# Editing a minibinder against a Peptoniphilus macro domain protein

A phenylalanine in the loop at the tail of the target, a macro domain-containing protein from Peptoniphilus, meets both helices of a 64-residue minibinder. The rest of the site mixes hydrophobic patches with charged side chains.

Target sequence: MKIILCDNNENMIYEWKRVFSNHENINCILGDYCKTAENENVDALVSPANSFGIMDGGLDLYIQEFYLKNNINIQDLVQEEIKRLFYGIQTVGSSIFIKNDFINLIHTPTMKIPGQINDLNAIYFATRNTIICARENGVKKIIIPAFGAGIGNIKYSIVARIMEDAITSLDLNYFKDWKYVNYLVDKEFI

Starting binder: MSEKEDIKILGEFYKSKFDQLRDSINYDSMSSAEDIYLLPASAFALEKLKKLEKKLDEEEKKKQ

Folding the sequences together gives this model.
Amino acid sequence: MKIILCDNNENMIYEWKRVFSNHENINCILGDYCKTAENENVDALVSPANSFGIMDGGLDLYIQEFYLKNNINIQDLVQEEIKRLFYGIQTVGSSIFIKNDFINLIHTPTMKIPGQINDLNAIYFATRNTIICARENGVKKIIIPAFGAGIGNIKYSIVARIMEDAITSLDLNYFKDWKYVNYLVDKEFI
Amino acid sequence: MSEKEDIKILGEFYKSKFDQLRDSINYDSMSSAEDIYLLPASAFALEKLKKLEKKLDEEEKKKQ
Repeated sequence: MKIILCDNNENMIYEWKRVFSNHENINCILGDYCKTAENENVDALVSPANSFGIMDGGLDLYIQEFYLKNNINIQDLVQEEIKRLFYGIQTVGSSIFIKNDFINLIHTPTMKIPGQINDLNAIYFATRNTIICARENGVKKIIIPAFGAGIGNIKYSIVARIMEDAITSLDLNYFKDWKYVNYLVDKEFI
Repeated sequence: MSEKEDIKILGEFYKSKFDQLRDSINYDSMSSAEDIYLLPASAFALEKLKKLEKKLDEEEKKKQ
């Protein structure tokens, strides 16, 4: 699967390029998120939004407007799936796949309500679960934003490293046998 | 150095994550099977940080 990491902030792109320098399937693009998604012909677009699927501000408003121009009310589709799968409140860092006639959406909230992100676990699980969701749905090319960088107090270097660790975590399958886990449950890190 | 500060922040995050996963696996019969995958992933992240710290310490010595 090819991954586009896209942001309009030069410092976010710098930090991503630094931590992903040896990842051949990762391309970091400075630009407008929705324009880049269109120009790159992505088959999945990630929306970070919130647990209620409210897309009325920031990047999520631009995503909603982008889909509306293509005759799709993506916010309504997201909220319908949140009702069906989560009874109205999506777990932070979980992902849902929204199939539609334009670009498929992966909705992965990083917060319960609109606000600042102060939990590094939200970034880690949002990244990890977005990639799992994309793989499970046969996605070939995905665009992903900086989880938490635009509205949080979290440094771009921290965001980039956590996203890289979360992606790398999915390829560590050889560490999952019970003997290695049993060794680790007694291990102390100082 | 900004990189050393990042190592401290990430180190505290992944150590806390590792300890919580270890305790969940040991003491919580309702823990997720995914915790079995996340425990070694957290350990790997901590080992990467140790290697980065060693590299930065060696670079500091060369400047002295």

All structures and binding outcomes here are computational predictions, and none has been measured. Each step edits the template, meaning the best design so far, and is compared with it. Edited residues are always the binder's, and residues numbered above 64 are always the target's.

## Step 1: Asp6Tyr/Phe18Leu/Glu34Asn

Would this variant bind better or worse than the starting template?

Result: Far worse, by prediction. Binder Asp6 pairs with target Lys155 and hydrogen-bonds to Ser157, Glu34 pairs with Arg128, and Phe18 lies against Leu184, Lys187 and Phe189. The variant cannot be placed reliably, perhaps because it gives up both acids and an aromatic ring.

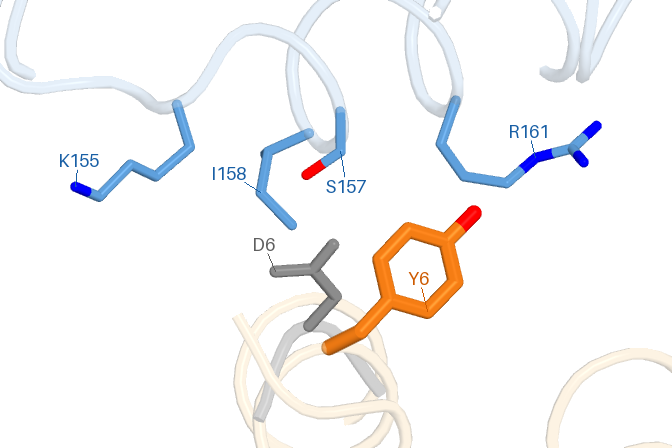
Asp6Tyr beside target Lys155, Ser157 and Ile158, with the old side chain gray, the new one orange and target residues blue. Here and below, any dashes link polar atoms that lie close in one sampled model; some don't hold up in repeat predictions, and the text doesn't count them.

## Step 2: Leu10Val/Lys17Ile/Phe44Pro

What happens to binding with these edits?

Result: Predicted binding deteriorates sharply, and no dependable complex emerges. In the template, Leu10 nestles against target Ile158, Arg161 and Ile162, Lys17 hydrogen-bonds to Asn121, and Phe44 rests on Leu172. Valine has less reach, isoleucine cannot make that hydrogen bond, and proline may distort the second helix.

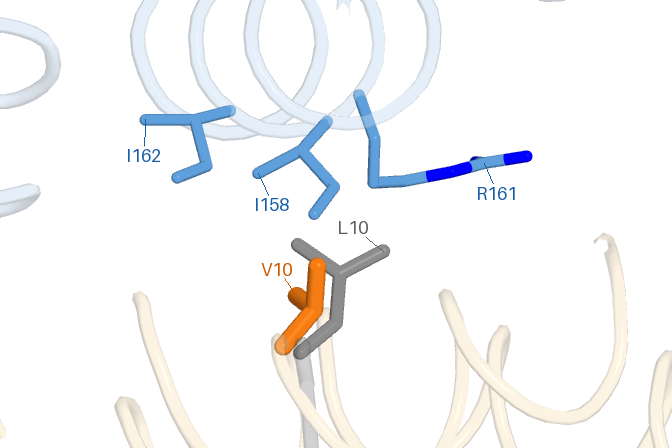
Leu10Val beside target Ile158, Arg161 and Ile162.

## Step 3: Leu10Gly/Glu34Asn/Lys48His

Is binding impaired by this combination?

Result: Yes, severely in the model, which finds no clear placement. Glycine removes the Leu10 side chain and tends to loosen helices, while asparagine lacks the charge that Glu34 offers target Arg128. Mostly neutral histidine is probably a poor substitute for Lys48, which pairs with target Glu164 and Asp165.

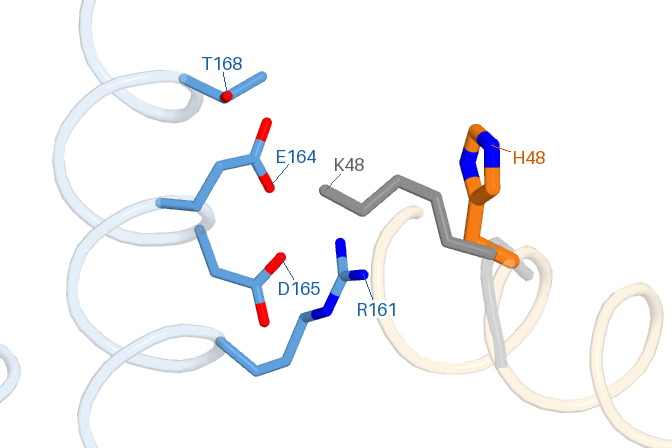
Lys48His, overlaid on the template's pose, near target Arg161, Glu164 and Asp165.

## Step 4: Lys15Glu/Leu46Lys/Lys48Leu

Could you say whether these edits favor binding?

Result: They are predicted to be strongly unfavorable, leaving the binder's position uncertain. Template Lys15 and Leu46 both lean on target Phe189, so the edits reverse one charge and add another around that ring. Leucine at 48 also cannot form salt bridges with the target's acids. Either change could contribute.

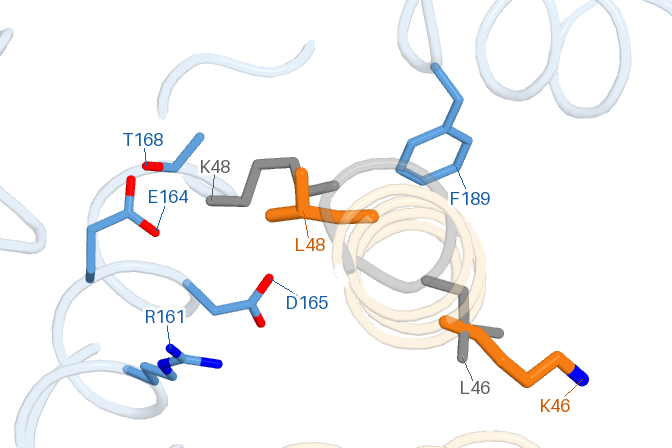
Lys48Leu and Leu46Lys with target Glu164, Asp165 and Phe189.

## Step 5: Tyr14Met/Arg22Gly/Leu46Tyr

What is the verdict on this set?

Result: Highly detrimental to predicted binding, with no trustworthy pose. Methionine lacks the hydroxyl that Tyr14 offers target Asp165. Glycine cannot replace Arg22, which touches Val185, hydrogen-bonds to the Lys187 backbone and pairs with Glu188. Tyrosine at 46 may also fit Phe189 less well than leucine.

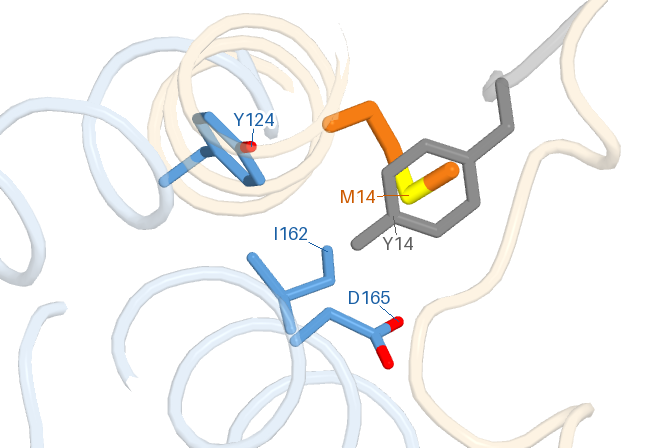
Tyr14Met, overlaid on the template's pose, near target Tyr124, Ile162 and Asp165.

## Step 6: Leu10Val/Phe13Leu/Lys48Leu

If I order this variant, should I expect better or worse binding?

Result: Expect much worse. Binder Leu10 and Phe13 together cover a patch that includes target Leu120, Ile158 and Ile162. Their smaller replacements may leave it underfilled, and the Lys48 charge goes too. Without a reliable model of the complex, this remains an inference.

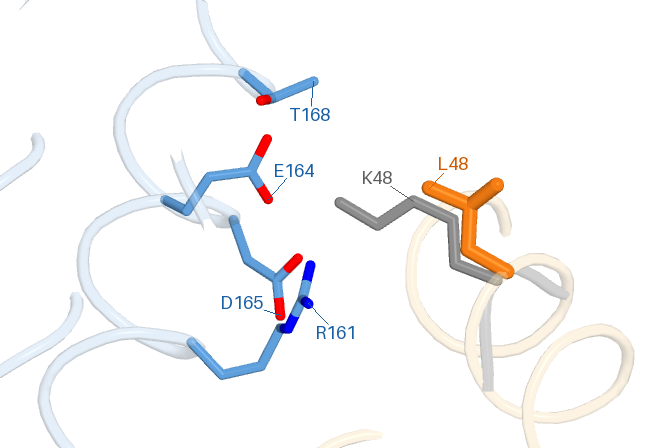
Lys48Leu, overlaid on the template's pose, near target Arg161, Glu164 and Asp165.

## Step 7: Ile9Ala/Leu39Met/Ala45Tyr

How does binding respond to these edits?

Result: It is predicted to fall steeply, and the binder has no settled position. Alanine trims Ile9, which lies on target Ile158, and flexible methionine replaces Leu39 against Leu184. Ala45 only grazes target Asp165, but the gap may be too small for a tyrosine ring.

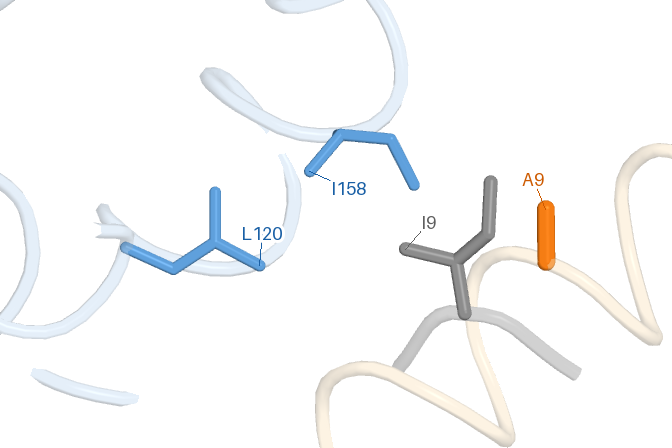
Ile9Ala, overlaid on the template's pose, near target Leu120 and Ile158.

## Step 8: Phe13His/Lys17Ile/Pro40Val

Do these edits impair binding?

Result: Yes, modelled binding is weaker. His13 gains a hydrogen bond to target Asn121 but loses Ile162. Ile17 gives up lysine's Asn121 bond and Tyr124 contact, while Val40 trades Phe175 for Tyr174. Elsewhere, binder Ile36 gains Phe175 and Trp178, but the Glu34 bridge to Arg128 disappears. Thinner packing along the first helix may outweigh the gains.

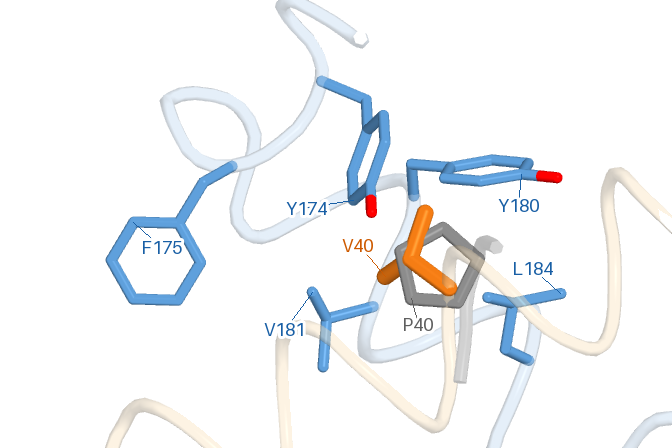
Pro40Val among target Tyr174, Phe175, Tyr180 and Leu184.

## Step 9: Asp6Tyr/Arg22His/Leu46Phe

Would you call this a favorable change?

Result: No, the prediction is very unfavorable and yields no convincing complex. Replacing Asp6 and Arg22 removes charged partners for target Lys155 and Glu188, which may loosen both ends of the first helix. Phenylalanine at 46 could in principle stack on Phe189, but it does not rescue this combination.

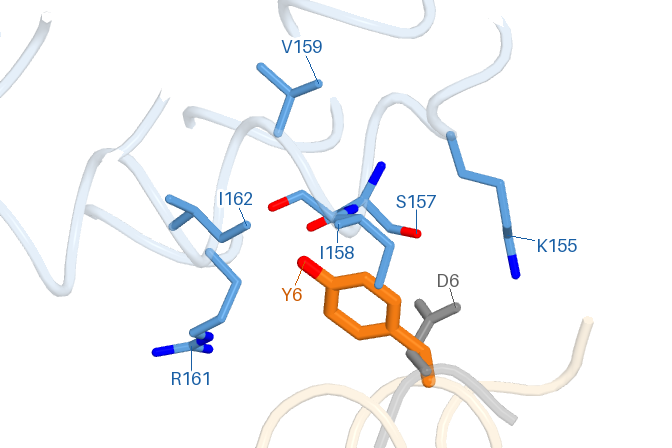
Asp6Tyr, overlaid on the template's pose, near target Lys155, Ser157 and Ile158.

## Step 10: Lys17Met/Pro40Glu/Phe44Leu

What is the verdict on this combination?

Result: Beneficial for predicted binding, and all three edits enter the template. Met17 gives up the hydrogen bond to target Asn121 but lies against Phe125 as well as Tyr124; a flexible, uncharged chain plausibly suits these rings. Glu40 keeps proline's contacts with Tyr180 and Leu184, exchanges Phe175 for Tyr174 and hydrogen-bonds to Tyr180. Leu44 still covers Leu172.

Elsewhere, binder Phe13 reaches Tyr124, Tyr37 meets Tyr174 and Glu47 pairs with Lys187. Target Glu188 loses its bridge to Arg22 but also its like-charged neighbor Asp19. No single edit can be credited.

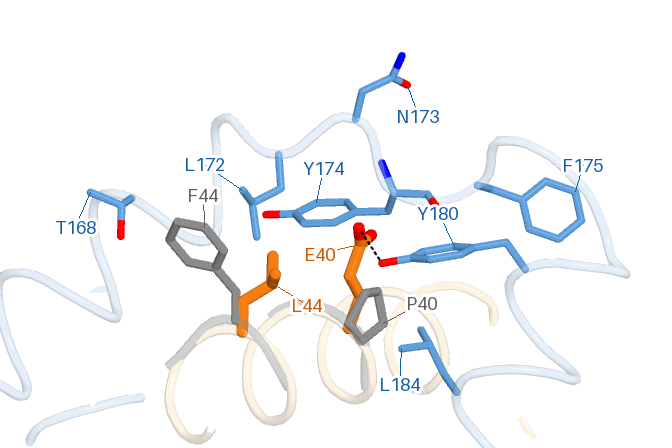
Pro40Glu and Phe44Leu with target Leu172, Tyr174, Tyr180 and Leu184.

## Step 11: Leu10Phe/Leu38Met/Glu40Ser

Does this variant bind better or worse than the new template?

Result: Computed binding is far worse, and the pose is unresolved. Serine is probably too short to reproduce the contacts of Glu40 around target Tyr180. Phenylalanine at 10 and methionine at 38 remain hydrophobic, but change the shapes presented to Ile158 and Ile162, and to Phe125 and Arg128, respectively.

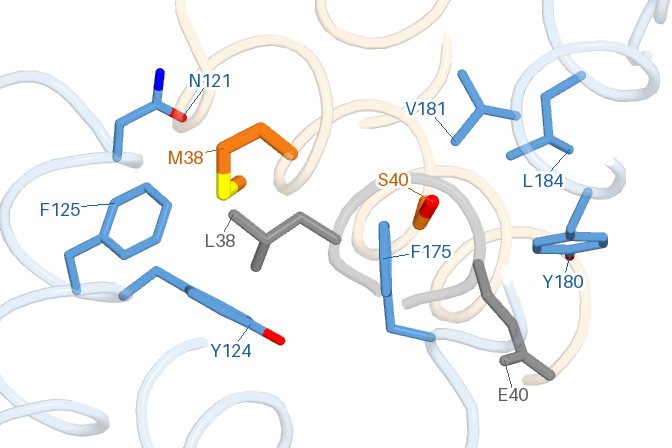
Glu40Ser and Leu38Met with target Tyr124, Phe125, Tyr180 and Leu184.

## Step 12: Asp6Met/Leu38Trp/Glu47Ile

What becomes of binding when the binder carries these edits?

Result: It is expected to deteriorate greatly, with no reliable placement. Hydrophobic side chains replace Asp6 and Glu47, the acidic partners of target Lys155 and Lys187. Tryptophan may also be too bulky for the space Leu38 occupies beside Phe125.

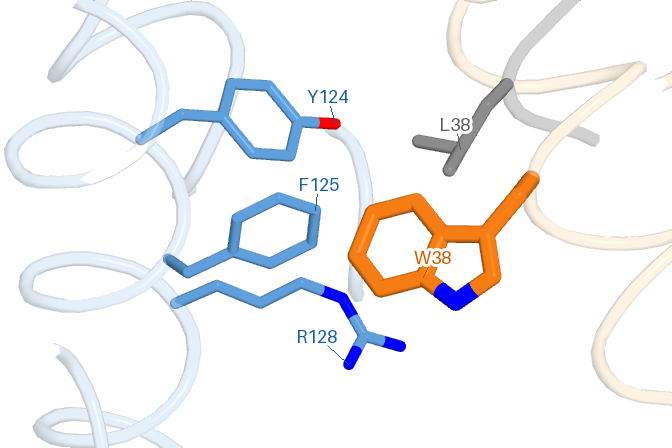
Leu38Trp beside target Tyr124, Phe125 and Arg128.

## Step 13: Ala45Val/Lys50Glu/Leu52Glu

Is binding impaired by this set?

Result: Not at all; predicted binding is enhanced, and these edits join the template. Val45 presses against target Asp165, which alanine only brushed. Glu52 forms a salt bridge with Arg161 where leucine had no lasting contact, and position 50, also previously free, now skims Phe189 and Ile190.

Binder Glu5 gains a bridge to Lys155, while Lys48 loses its bridge to Asp165. Filling a small gap and matching the target's positive charges could both help, though their effects are not separated.

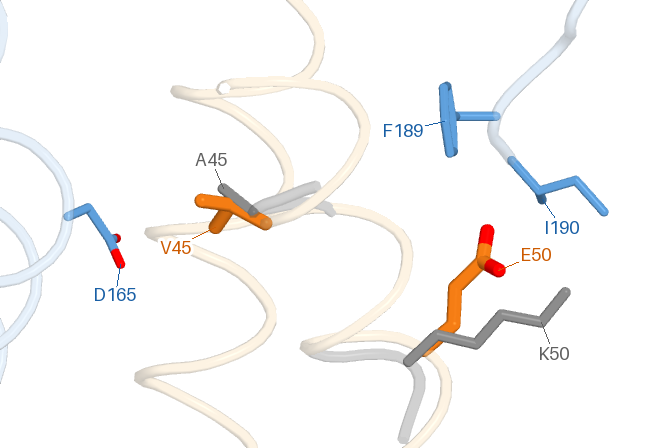
Ala45Val and Lys50Glu with target Asp165, Phe189 and Ile190.

## Step 14: Ile36Tyr/Ala41Arg/Val45Ile

Could you say whether this change is favorable?

Result: It is very unfavorable in the prediction. Tyr36 keeps target Phe175 and Trp178 and adds Val181, Arg41 trades Ser169 for Leu172 and a bridge to Asp165, and Ile45 stays on Asp165. However, binder Tyr14 loses Tyr124, Leu38 loses Arg128 and Glu40 loses Leu184. The larger side chains may gain local contacts by displacing their neighbors.

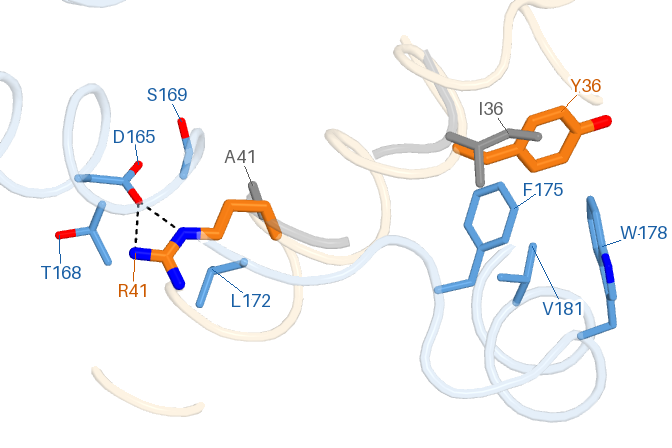
Ile36Tyr and Ala41Arg with target Asp165, Ser169, Phe175 and Trp178.

## Step 15: Phe18Gln/Tyr37Met/Glu50Gln

What is the verdict on these edits?

Result: Detrimental to modelled binding. Gln18 still touches target Phe189, Met37 keeps Tyr174 but loses Phe175, and Gln50 remains peripheral. Binder Arg22 gains hydrogen bonds to the backbone of Leu184 and Val185, yet these apparently cannot make up for removing aromatic rings that face the target's own.

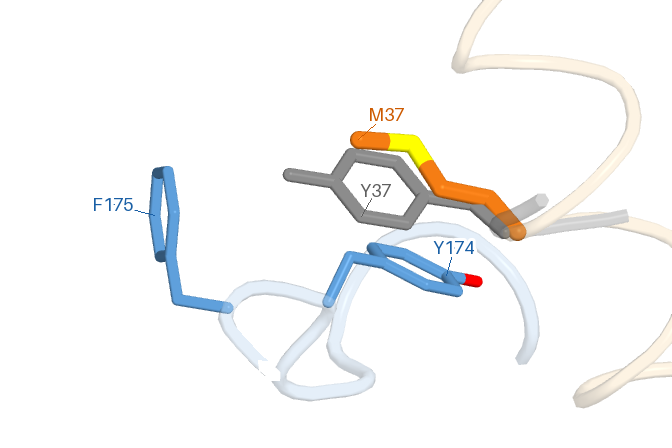
Tyr37Met beside target Tyr174 and Phe175.

## Step 16: Asn26Gln/Ile36Phe/Leu44Ala

Should I expect this variant to bind better or worse?

Result: Neither; predicted binding is about the same, so the template is unchanged. Gln26, like asparagine, hardly reaches target Val185. Phe36 keeps Phe175 and swaps Trp178 for Val181, while Ala44 lets go of Leu172. Binder Glu47 gains a hydrogen bond to Tyr183. These changes may cancel out, or each may matter little.

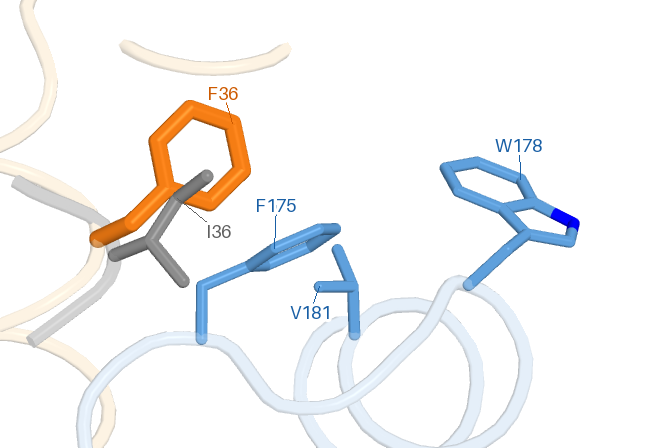
Ile36Phe beside target Phe175, Trp178 and Val181.

## Step 17: Phe18Ile/Leu38Met/Glu52Lys

What do these edits do to binding?

Result: It is predicted to deteriorate. Ile18 and Met38 keep their predecessors' partners, although binder Met17 slips off Phe125 and Glu47 off Phe189. Lys52 forfeits the bridge to target Arg161 and sits near another positive residue, target Arg18. The charge reversal is a plausible cause, but it is not tested alone.

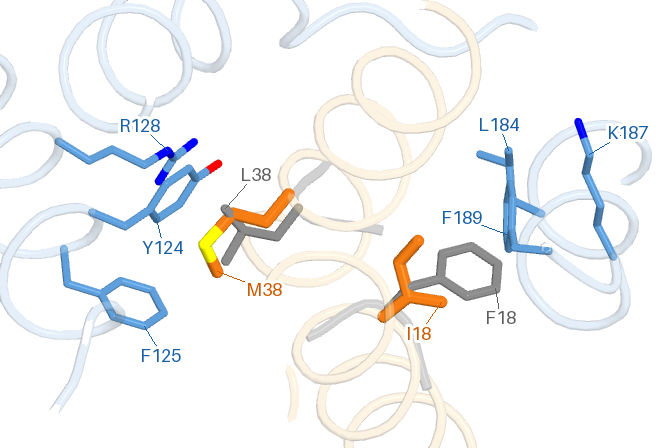
Leu38Met and Phe18Ile with target Tyr124, Phe125, Arg128 and Phe189.

## Step 18: Leu10Trp/Leu49Gln/Glu50Ile

Does this combination impair binding?

Result: Yes, heavily, according to the prediction. Trp10 hydrogen-bonds to target Asp165 but leaves Ile158 and Ile162. Binder Ser2 and Glu5 lose Lys155, and Asp6 loses Ile158, suggesting that the large ring displaces the start of the first helix. Gln49 loses a faint contact with Arg161, and closer packing of Ile50 against Phe189 does not compensate.

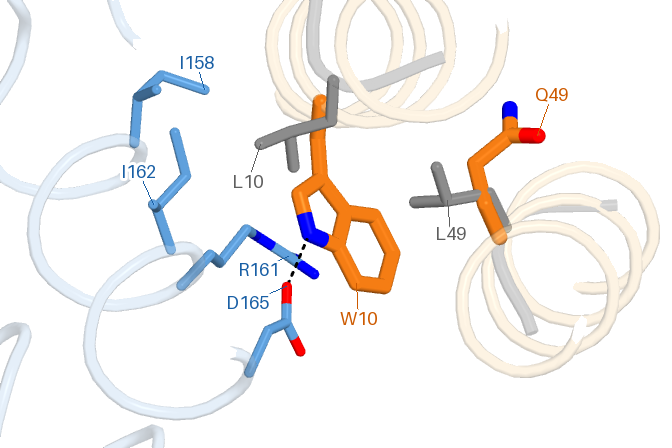
Leu10Trp and Leu49Gln with target Ile158, Arg161, Ile162 and Asp165.

## The resulting design

The best design is the template from step 13, carrying Lys17Met/Pro40Glu/Phe44Leu/Ala45Val/Lys50Glu/Leu52Glu. It is predicted to bind better than the start, and its interface is modelled with confidence.

Final binder: MSEKEDIKILGEFYKSMFDQLRDSINYDSMSSAEDIYLLEASALVLEKLEKEEKKLDEEEKKKQ

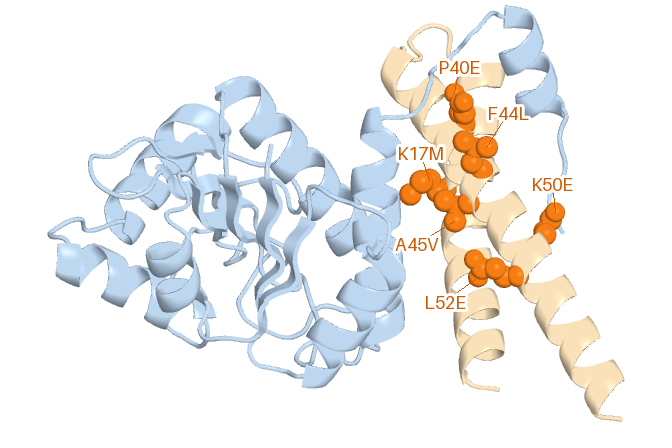
The final complex, with the target pale blue, the binder pale orange and side chains that differ from the start as orange spheres.

## What this target wants from a binder

Because the edits come in groups, preferences at single positions are inferences. On the binder's first helix, the predictions favor acids at 5 and 6 facing target Lys155, with Ile9 and Leu10 against Ile158. Aromatic Phe13 and Tyr14 and flexible Met17 surround target Tyr124, while Phe18 meets Phe189.

On the second helix, they favor hydrophobic or aromatic residues at 36 to 39, against target Phe125, Tyr174, Phe175 and Leu184, with Glu40 lying along Tyr180. Compact Ala41 and Val45 suit Ser169 and Asp165, and Leu46 suits Phe189. Glutamates at 34, 47 and 52 answer Arg128, Lys187 and Arg161. Position 44 appears to tolerate smaller side chains.

The predictions disfavor combinations that shrink or enlarge Leu10, remove those acids or Lys48, strip out the aromatic rings at 13, 14, 18 or 37, crowd positions 41 and 45, or put glycine or proline in mid-helix. They favor new contacts that leave the surrounding packing largely intact.